# Grease and charge on a PAS domain: reading a minibinder's interface one mutation at a time

PAS domains are widespread sensory and protein-interaction modules. The target here is a PAS domain-containing protein from Lactobacillales, and the binder is a 63-residue minibinder built mostly from helices.

Target sequence: MTQPTVELATGSLRLEQLNAIFATIDQEFDFIDENDIVRWYSNNSHRLFKRDPSKLNQHVLDVHPAHSAGRVKQVLAEMHDGATGKVAMTVPIRGKQVHMAFYALHNPAGEYVGCIEVTEDVTEYTKTTWIGNLLKLMKLTKKYK

Starting binder sequence: QELDFELDEELDDYDFLMQFIFFVAFNSKDPDGDGEFSLDDLDLDDPEARAFLRAFQRFARRR

Predicted structure:
């Protein structure tokens, strides 16, 4: 049985090892290429946002609701022209704190090669600090009225 | 012009959160180069930002 090898900048992995990494780690990944085509997503066993494989190889603007496509198009245009390298925010959902980050990707020659979204449940990092920060924010808002 | 950021029961959680995050990023006046945004970046003098915040609060309450 042939085990394909992926040569990387700092070494190599067998394809099965690369698949195992993304199936195991807590972060979720969604990738579109330099032509804005949905090409790949990671698939661990506890994905926060499930993906439909029928949307692979589709233009990202065709897989979003029409009324939301305008903002997606604008972010991608800014990533294509180098005006934006990262957009990220932590948001609450279903009792969790979820960090969602979108990164513009470049090859060593500086050419745009796509956008990757990284999603992670960060609740364990923020649980106590989040409550304390919320209380501070409420006090500061009242003070400066 | 018209805010298309509605609490549509058919809009899945991912699409809603993505739209909110992108709205905050576009309405931030201070691109500091780290690309990390928070609710503090909303300009609450802007009525559109207040509408988005109210929509987000309803979303978070139901989720």
């Amino acid at each position: 049985m042939t085990q394909p090898t992926v040569e990387l900048a700092t070494g190599s992995l067998r394809l099965e090892q690369l698949n195992a990494i993304f199936a195991t780690i807590d972060q979720e990944f969604d990738f579109i290429d330099e032509n804005d085509i949905v090409r790949w997503y990671s698939n661990n066993s506890h994905r926060l946002f499930k993906r439909d494989p029928s949307k692979l190889n589709q233009h990202v603007l065709d897989v979003h609701p029409a009324h939301s496509a305008g903002r997606v198009k604008q972010v991608l245009a800014e990533m294509h022209d180098g005006a934006t390298g990262k957009v990220a925010m932590t948001v609450p959902i279903r009792g969790k704190q979820v960090h969602m980050a979108f990164y513009a990707l470049h090859n060593p020659a500086g050419e745009y090669v796509g956008c990757i979204e990284v999603t992670e449940d960060v609740t364990e990092y923020t649980k106590t600090t989040w409550i304390g920060n919320l209380l501070k924010l409420m006090k500061l808002t009242k003070k400066y009225k | 012009q018209e805010l298309d950021f509605e609490l549509d029961e058919e809009l899945d959680d991912y699409d809603f959160l993505m739209q909110f995050i992108f709205f905050v990023a576009f309405n931030s006046k201070d691109p500091d180069g780290d690309g990390e945004f928070s609710l503090d970046d909303l300009d609450l003098d802007d009525p559109e930002a207040r509408a988005f915040l109210r929509a987000f609060q309803r979303f978070a309450r139901r989720r």

The site poses a mixed chemical problem. Its floor is a greasy sheet, with Val87, Ala88, Met89, Val91, Ile93, Met100 and Phe102 of the target all within reach. Around it sit positive charges at Arg51, Lys55, Arg71, Lys86 and Arg94, and negative ones at Asp30, Glu78 and Glu117. A binder has to cover the grease without stranding a charge or placing like beside like.

The starting design meets this with helix 2, residues 13 to 26, laid across the sheet. The loop around binder residues 35 to 39 runs beside the target strand at Ala88, and helix 3 adds Phe52, Phe56 and Phe59. Each variant below is compared with the best design so far, the baseline. Both the structures and the changes in binding are computed predictions; nothing here has been measured.

## Y14E with F37W

What happens when Tyr14, early in helix 2, becomes glutamate while Phe37, in the loop, becomes tryptophan? The pair brings a predicted loss, so the baseline stays as it was. Tyr14 lies against the target's Phe49, Arg51, Met100 and Glu117, and hydrogen-bonds to Glu117. Glu14 keeps Phe49 and gains a salt bridge with Arg51, but its negative charge now sits close to Asp30 and Glu117. That repulsion is a likely cost. Trp37 keeps Phe37's contacts with Val87 and Ala88, though the paired test cannot clear it of blame.

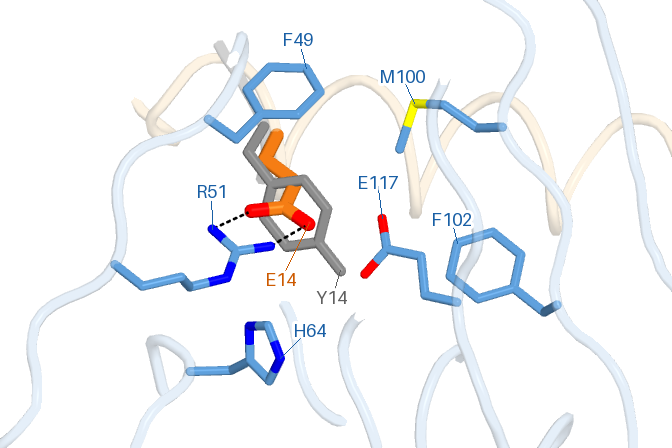
Y14E beside the target's Phe49, Arg51, Met100 and Glu117, with the old side chain in gray, the new one in orange and target residues in blue. Dashes in these pictures mark polar contacts in a single prediction; the description keeps to bonds found in a majority of the models.

## Y14E with L17Y

Does the same glutamate fare differently when Leu17, one helical turn further along, becomes tyrosine? This variant is also predicted to diminish binding, and the baseline is unchanged. Glu14 again has Arg51 as a partner and Asp30 and Glu117 as unfriendly neighbors. Leu17 touches Phe49, Val91, Ile93 and Met100. Tyr17 leaves Phe49 and Met100, reaches Pro92, and hydrogen-bonds to that residue's backbone. Nearby, Phe56 loses Val91 and Phe59 loses Ile93. The bulkier Tyr17 may be crowding helix 3, but the two mutations' shares cannot be separated.

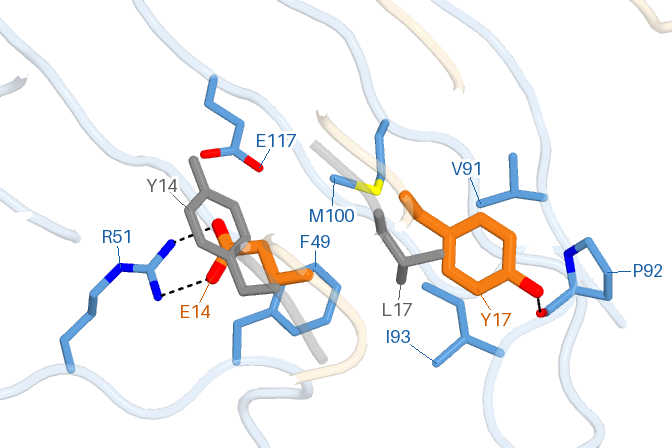
Y14E and L17Y, drawn with the target's Phe49, Arg51, Val91, Pro92, Ile93, Met100 and Glu117.

## F26L

Can leucine stand in for Phe26, at the far end of helix 2? Here there is a predicted gain, and F26L is carried forward into the new baseline. Phe26 rests against the target's Gln74, Val75 and Glu78. Leu26 keeps the first two, drops Glu78 and touches Arg71 instead. The smaller side chain may simply fit this edge better while staying greasy enough for Val75. The contact list changes too little to prove it.

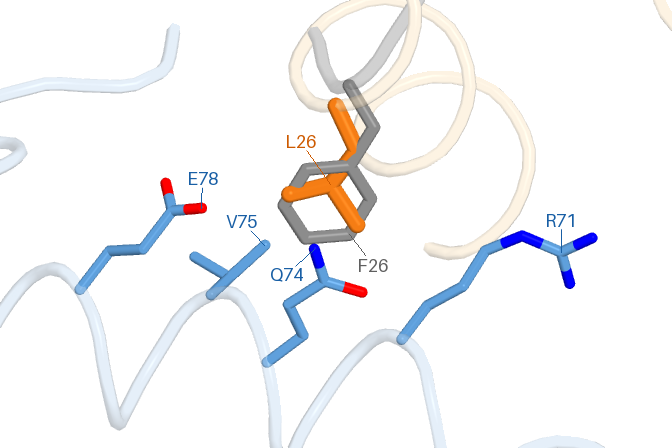
F26L near the target's Arg71, Gln74, Val75 and Glu78.

## D13W with R63G

What if Asp13, at the start of helix 2, becomes tryptophan and Arg63, the last residue, becomes glycine? The outcome is a predicted loss, leaving the F26L baseline in place. Asp13 touches Ile93 and forms a salt bridge with Arg94. Trp13 still covers both residues but has no negative charge to offer the arginine, which may be part of the cost. Gly63 gives up Arg63's contact with Ile93, and Phe59 loses Ile93 too. Asp15 gains Pro65 and a hydrogen bond to Ser68, evidently not enough to compensate. Either mutation could be responsible.

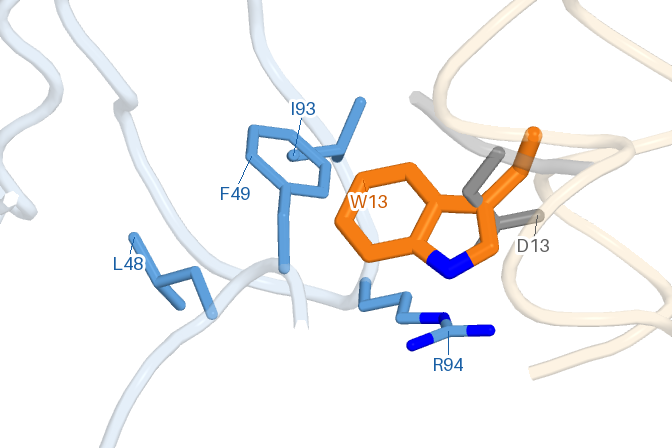
D13W with the target's Leu48, Phe49, Ile93 and Arg94.

## L17P

How does helix 2 respond when Leu17 becomes proline? This single mutation brings a large predicted loss, and the baseline stands. The whole binder shifts on the target. Pro17 touches Phe49, Met100 and Glu117, but Val91 and Ile93 are gone from its contacts. Tyr14 loses Phe49 and Met100, while Asp13 trades Ile93 for Phe49 and new hydrogen bonds around Lys50 and Arg51. Proline is a poor fit in the body of a helix, so a disturbed helix 2 is the probable cause.

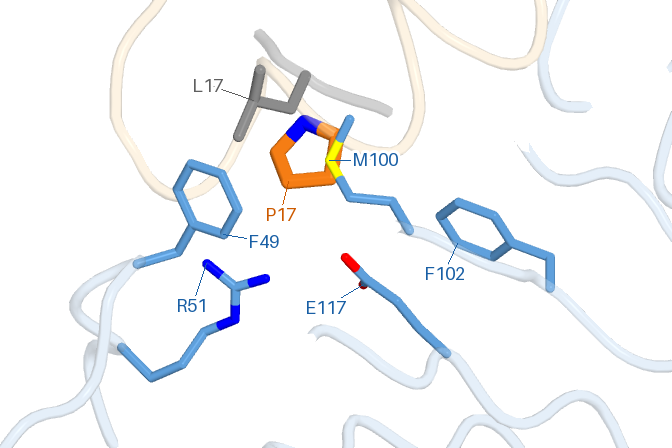
L17P with the old binder laid onto the new pose, alongside the target's Phe49, Arg51, Met100, Phe102 and Glu117.

## D15P with Q57M

Is proline any different two residues earlier, at Asp15, when Gln57 in helix 3 also becomes methionine? Again the predicted loss is large, and neither mutation is kept. Asp15 has only a slight contact with the target's His64, and Pro15 actually rests on it more firmly. Around it, though, Asp13 loses Ile93, and Tyr14 loses Phe49 and Met100. Proline's rigidity may be disturbing the start of the helix. Gln57 has little to lose, just a faint touch on Thr141, but the pairing leaves its share unknown.

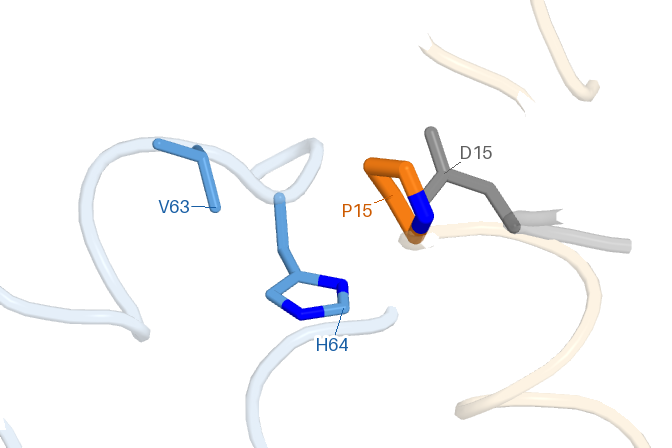
D15P beside the target's Val63 and His64.

## L53Y with R63Q

What do a tyrosine at Leu53, in helix 3, and a glutamine at Arg63, at the chain's end, do together? They are predicted to boost binding, and both join F26L in the new baseline. Residue 53 has no steady contact with the target before or after. Arg63 lies against Ile93, whereas Gln63 rests on Arg94 and hydrogen-bonds to it. Swapping a positive side chain for a neutral one near Arg94 plausibly helps. Elsewhere Asp12 forms salt bridges with Arg51 and Lys55, while Leu17 lets go of Val91 and Ile93. Which mutation earns the gain remains open.

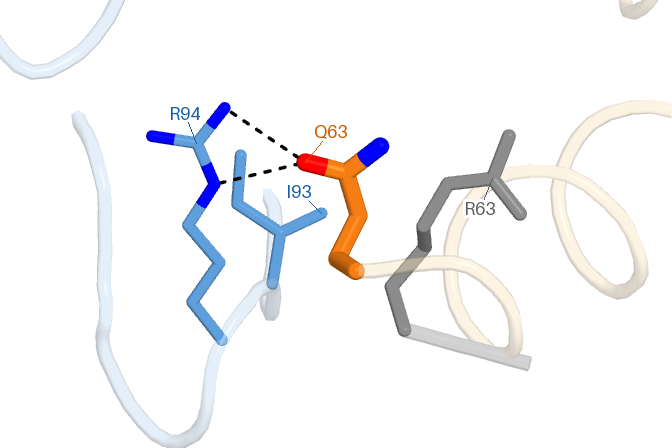
R63Q with the target's Ile93 and Arg94.

## F37Y

Does a hydroxyl group on the loop's Phe37 matter? Predicted binding is essentially level, so the baseline does not change. Tyr37 still lies against Val87, and its backbone still pairs with that of Ala88. Farther off, Asp12 loses both of its salt bridges while Leu17 regains Val91 and Ile93. The ring is evidently what both side chains share, and the added polar group finds no listed partner on the target.

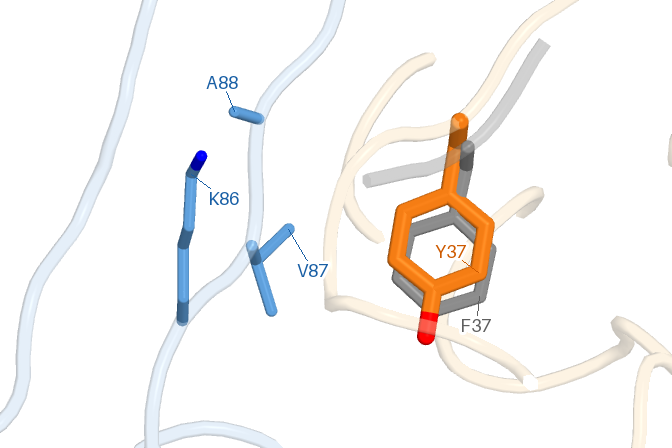
F37Y with the old binder laid onto the new pose, near the target's Lys86, Val87 and Ala88.

## A49S

What does serine do in place of Ala49, in helix 3? There is no clear predicted change, and alanine stays. Neither side chain has a steady contact with the target. The one listed difference is remote: Leu3 no longer touches His67. A small side chain replacing another small one, away from the interface, gives little reason to expect more.

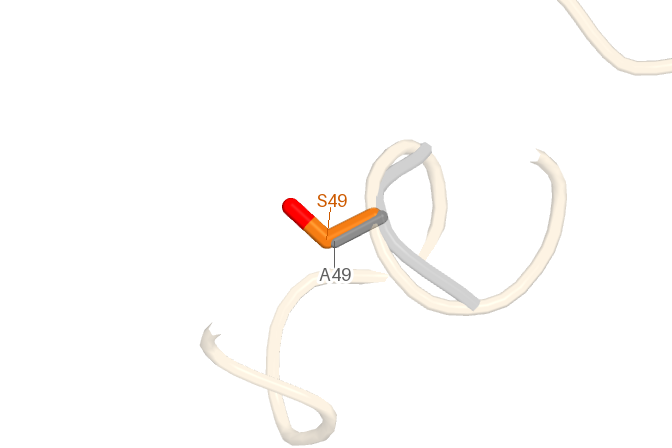
A49S, at a position with no target residue close enough to be drawn.

## L11E

Can Leu11, in the loop before helix 2, be exchanged for glutamate? Binding is predicted to hold steady, and the baseline keeps leucine. Leu11 rests on Pro65; Glu11 gives that up for a salt bridge with Lys55. At the same time Asp12 loses its own salt bridges with Lys55 and Arg51. One acidic residue has in effect replaced another as the lysine's partner, which may be why the exchange nets out.

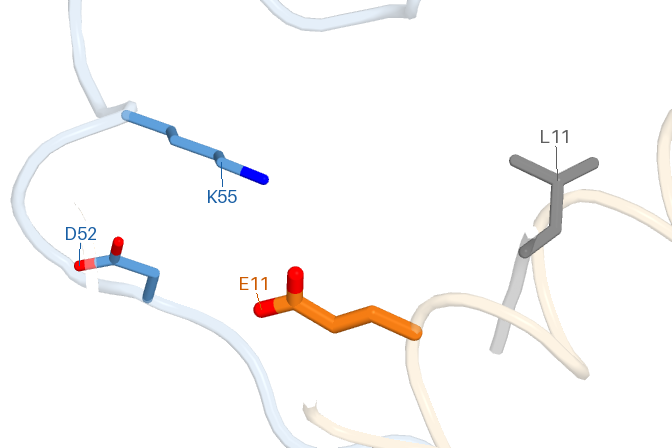
L11E with the old binder laid onto the new pose, by the target's Asp52 and Lys55.

## F52W

Would a larger aromatic ring serve better at Phe52, in helix 3? The prediction shows no meaningful difference, and phenylalanine remains. Both rings lie against the same target residue, Arg71. Met18 picks up His64 and Leu17 picks up Val91 and Ile93, while Asp12's salt bridges disappear again. The likely reading is that Arg71 accepts either flat aromatic surface.

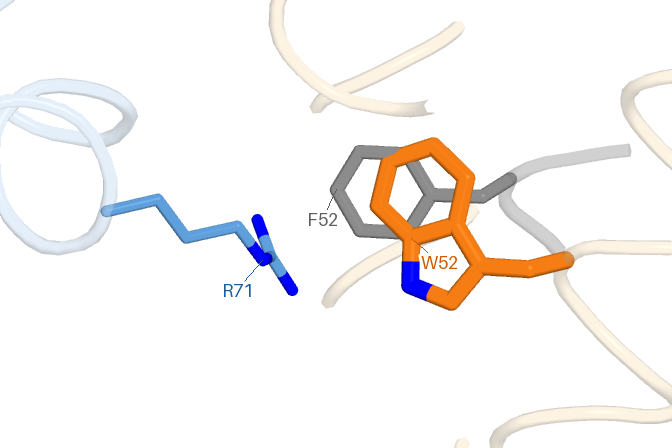
F52W against the target's Arg71.

## Y14H with F37Y

If glutamate at position 14 leaves a charge among acids, what does histidine do there, paired with tyrosine at Phe37? This variant comes out about even with the baseline, which stays put. In the current baseline Tyr14 touches Asp30, Arg51, Met100 and Glu117. His14 gives up Asp30 and Met100, gains Phe49, and hydrogen-bonds to both Arg51 and Glu117. Unlike glutamate, histidine brings no negative charge toward Glu117, which may explain why it is tolerated. Tyr37 keeps its usual contacts.

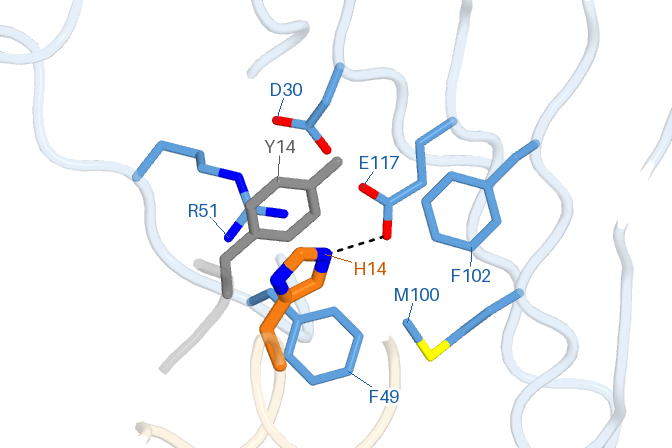
Y14H among the target's Asp30, Phe49, Arg51, Met100, Phe102 and Glu117.

## F23D

What if Phe23, midway along helix 2, becomes aspartate? The variant suffers a large predicted loss, and the baseline is untouched. The contacts alone would suggest the opposite. Phe23 only grazes Arg71, while Asp23 lies against it and forms a salt bridge. The damage may therefore lie within the binder, where a charge replaces a large greasy ring that could be helping the helices hold together. The target contacts cannot confirm that.

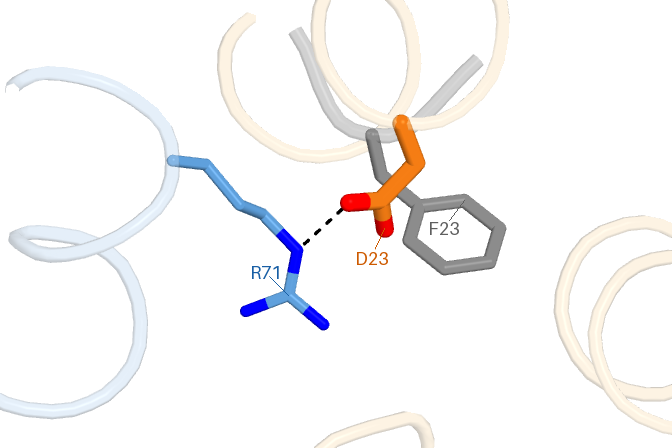
F23D next to the target's Arg71.

## E36W

Can tryptophan take over from Glu36, in the loop beside the strand? Binding is predicted to weaken, so glutamate stays. Glu36 forms a salt bridge with Lys86, touches Ala88 and hydrogen-bonds to His99. Trp36 retains only His99, as a packing contact. Losing the negative charge opposite Lys86 is a probable cost, and the larger ring does not recover the contact with Ala88.

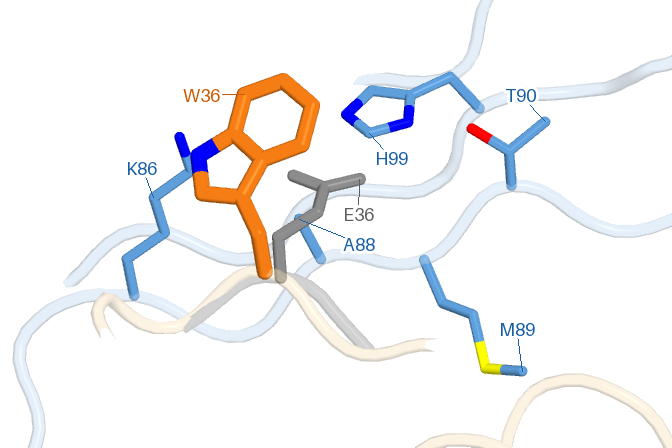
E36W with the target's Lys86, Ala88, Met89, Thr90 and His99.

## F37Y with Q57L

Does tyrosine at Phe37 behave differently when Gln57, in helix 3, becomes leucine? Predicted binding is again roughly unchanged, and neither mutation is adopted. Tyr37 holds Val87 and the backbone pairing with Ala88, and residue 57 has no steady target contact in either form. More surprising is what goes missing nearby: Asp12 loses both salt bridges and Asp13 loses its own with Arg94. Leu17's recovered contacts with Val91 and Ile93 may offset some of that.

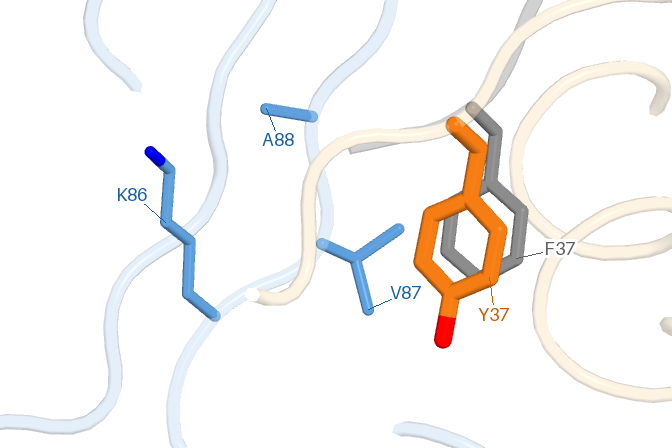
F37Y near the target's Lys86, Val87 and Ala88, from the variant that also carries Q57L.

## L7K

How does a positive charge sit at Leu7, in helix 1? The computed effect is close to nil, and leucine is kept. Leu7 rests on Ser68, whereas Lys7 has only a slight contact with His67. Its neighbor Asp8 gains a salt bridge with Arg71, and Leu3 loses His67. This looks like the edge of the interface, where a modest contact can be traded away cheaply.

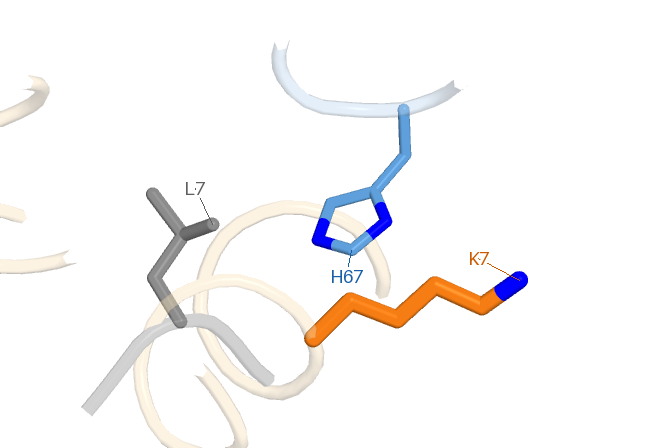
L7K with the old binder laid onto the new pose, near the target's His67.

## Y14H with M18Q

Can helix 2 take two more polar side chains at once, histidine at Tyr14 and glutamine at Met18? The model sees no real change, and the baseline holds. His14 repeats its hydrogen bonds to Arg51 and Glu117. Met18 touches Val72 and Phe102; Gln18 keeps Phe102, releases Val72 and hydrogen-bonds to His64. Gaining a polar partner may repay the lost greasy contact. Salt bridges from Asp12 and Asp15 to Lys55 vanish, without a visible penalty overall.

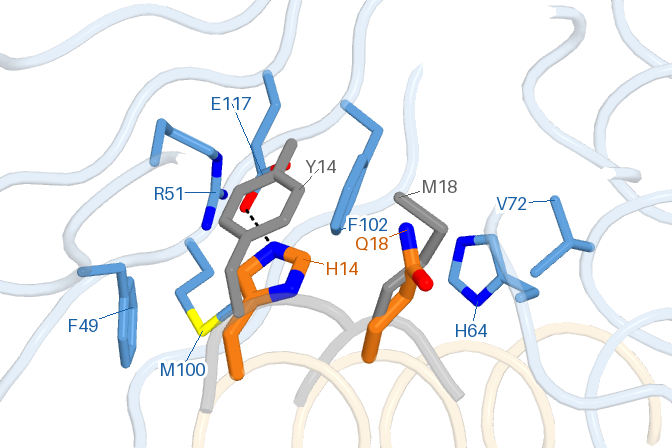
Y14H and M18Q with the target's Phe49, Arg51, His64, Val72, Met100, Phe102 and Glu117.

## L7V

And if Leu7 is merely trimmed to valine? Predicted binding stays flat, so the baseline keeps its leucine. Val7 loses Ser68 and has just a light touch on His67. Leu3 loses His67, and Gln19 loses its packing and hydrogen bond with His64. As with lysine here, the prediction is largely indifferent to this edge position.

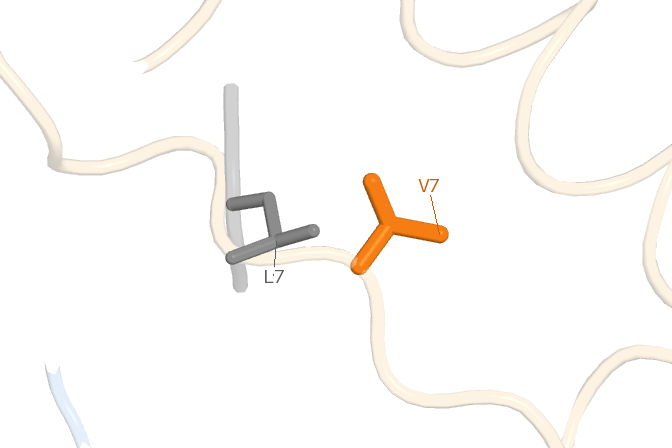
L7V with the old binder laid onto the new pose, where no target residue is close enough to be drawn.

## The design that comes out ahead

The best design is the starting binder with F26L, L53Y and R63Q. Its predicted gain over the start is large, and its modelled interface is confident. Whether it binds in reality is unknown.

Final binder sequence: QELDFELDEELDDYDFLMQFIFFVALNSKDPDGDGEFSLDDLDLDDPEARAFYRAFQRFARRQ

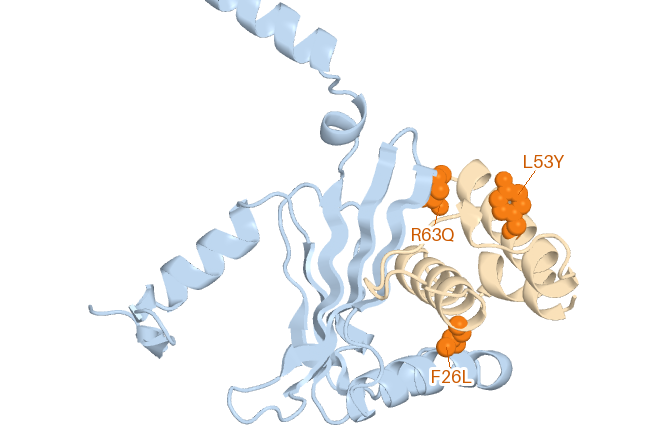
The whole final complex, with the target in pale blue, the binder in pale orange and the side chains that differ from the start as orange spheres.

## What this target wants from a binder

The predictions favor an intact helix 2 lying across the greasy sheet. Leu17, Phe20, Ile21, Phe22, Val24 and Ala25 cover it, with Phe56 and Phe59 of helix 3 reaching Val91, Pro92 and Ile93. Of these, only Leu17 was tested. Proline there is costly, and tyrosine came with a loss while paired with Y14E. Proline at position 15 also belongs to a poor pair, so it is best kept out of this helix.

At position 14, favor a side chain that can hydrogen-bond to Glu117 without adding negative charge. Tyrosine and histidine both serve, while glutamate appears only in losing pairs. At position 26, leucine is favored over phenylalanine. Position 23 should stay greasy even though it hardly meets the target: a new salt bridge did not rescue aspartate.

Acidic side chains suit the positive rim, but not all equally. Glu36, facing Lys86, is worth keeping. Asp13 pairs with Arg94, yet the evidence is mixed: replacing it came with a loss in a double mutant, while another variant lost the salt bridge at no predicted cost. Asp12's salt bridges come and go in many variants that stay level, so they look optional. Near Arg94, neutral Gln63 is a reasonable choice over arginine, though its benefit was never separated from that of L53Y.

Other positions are forgiving. An aromatic ring at 37 or 52 can be exchanged for a similar one, and positions 7, 11 and 49 accept the changes tried. Met18 also tolerates glutamine, at least alongside Y14H. The broad lesson is to protect the helix and its greasy face first, match charges at the rim second, and not to count a new contact as a gain by itself.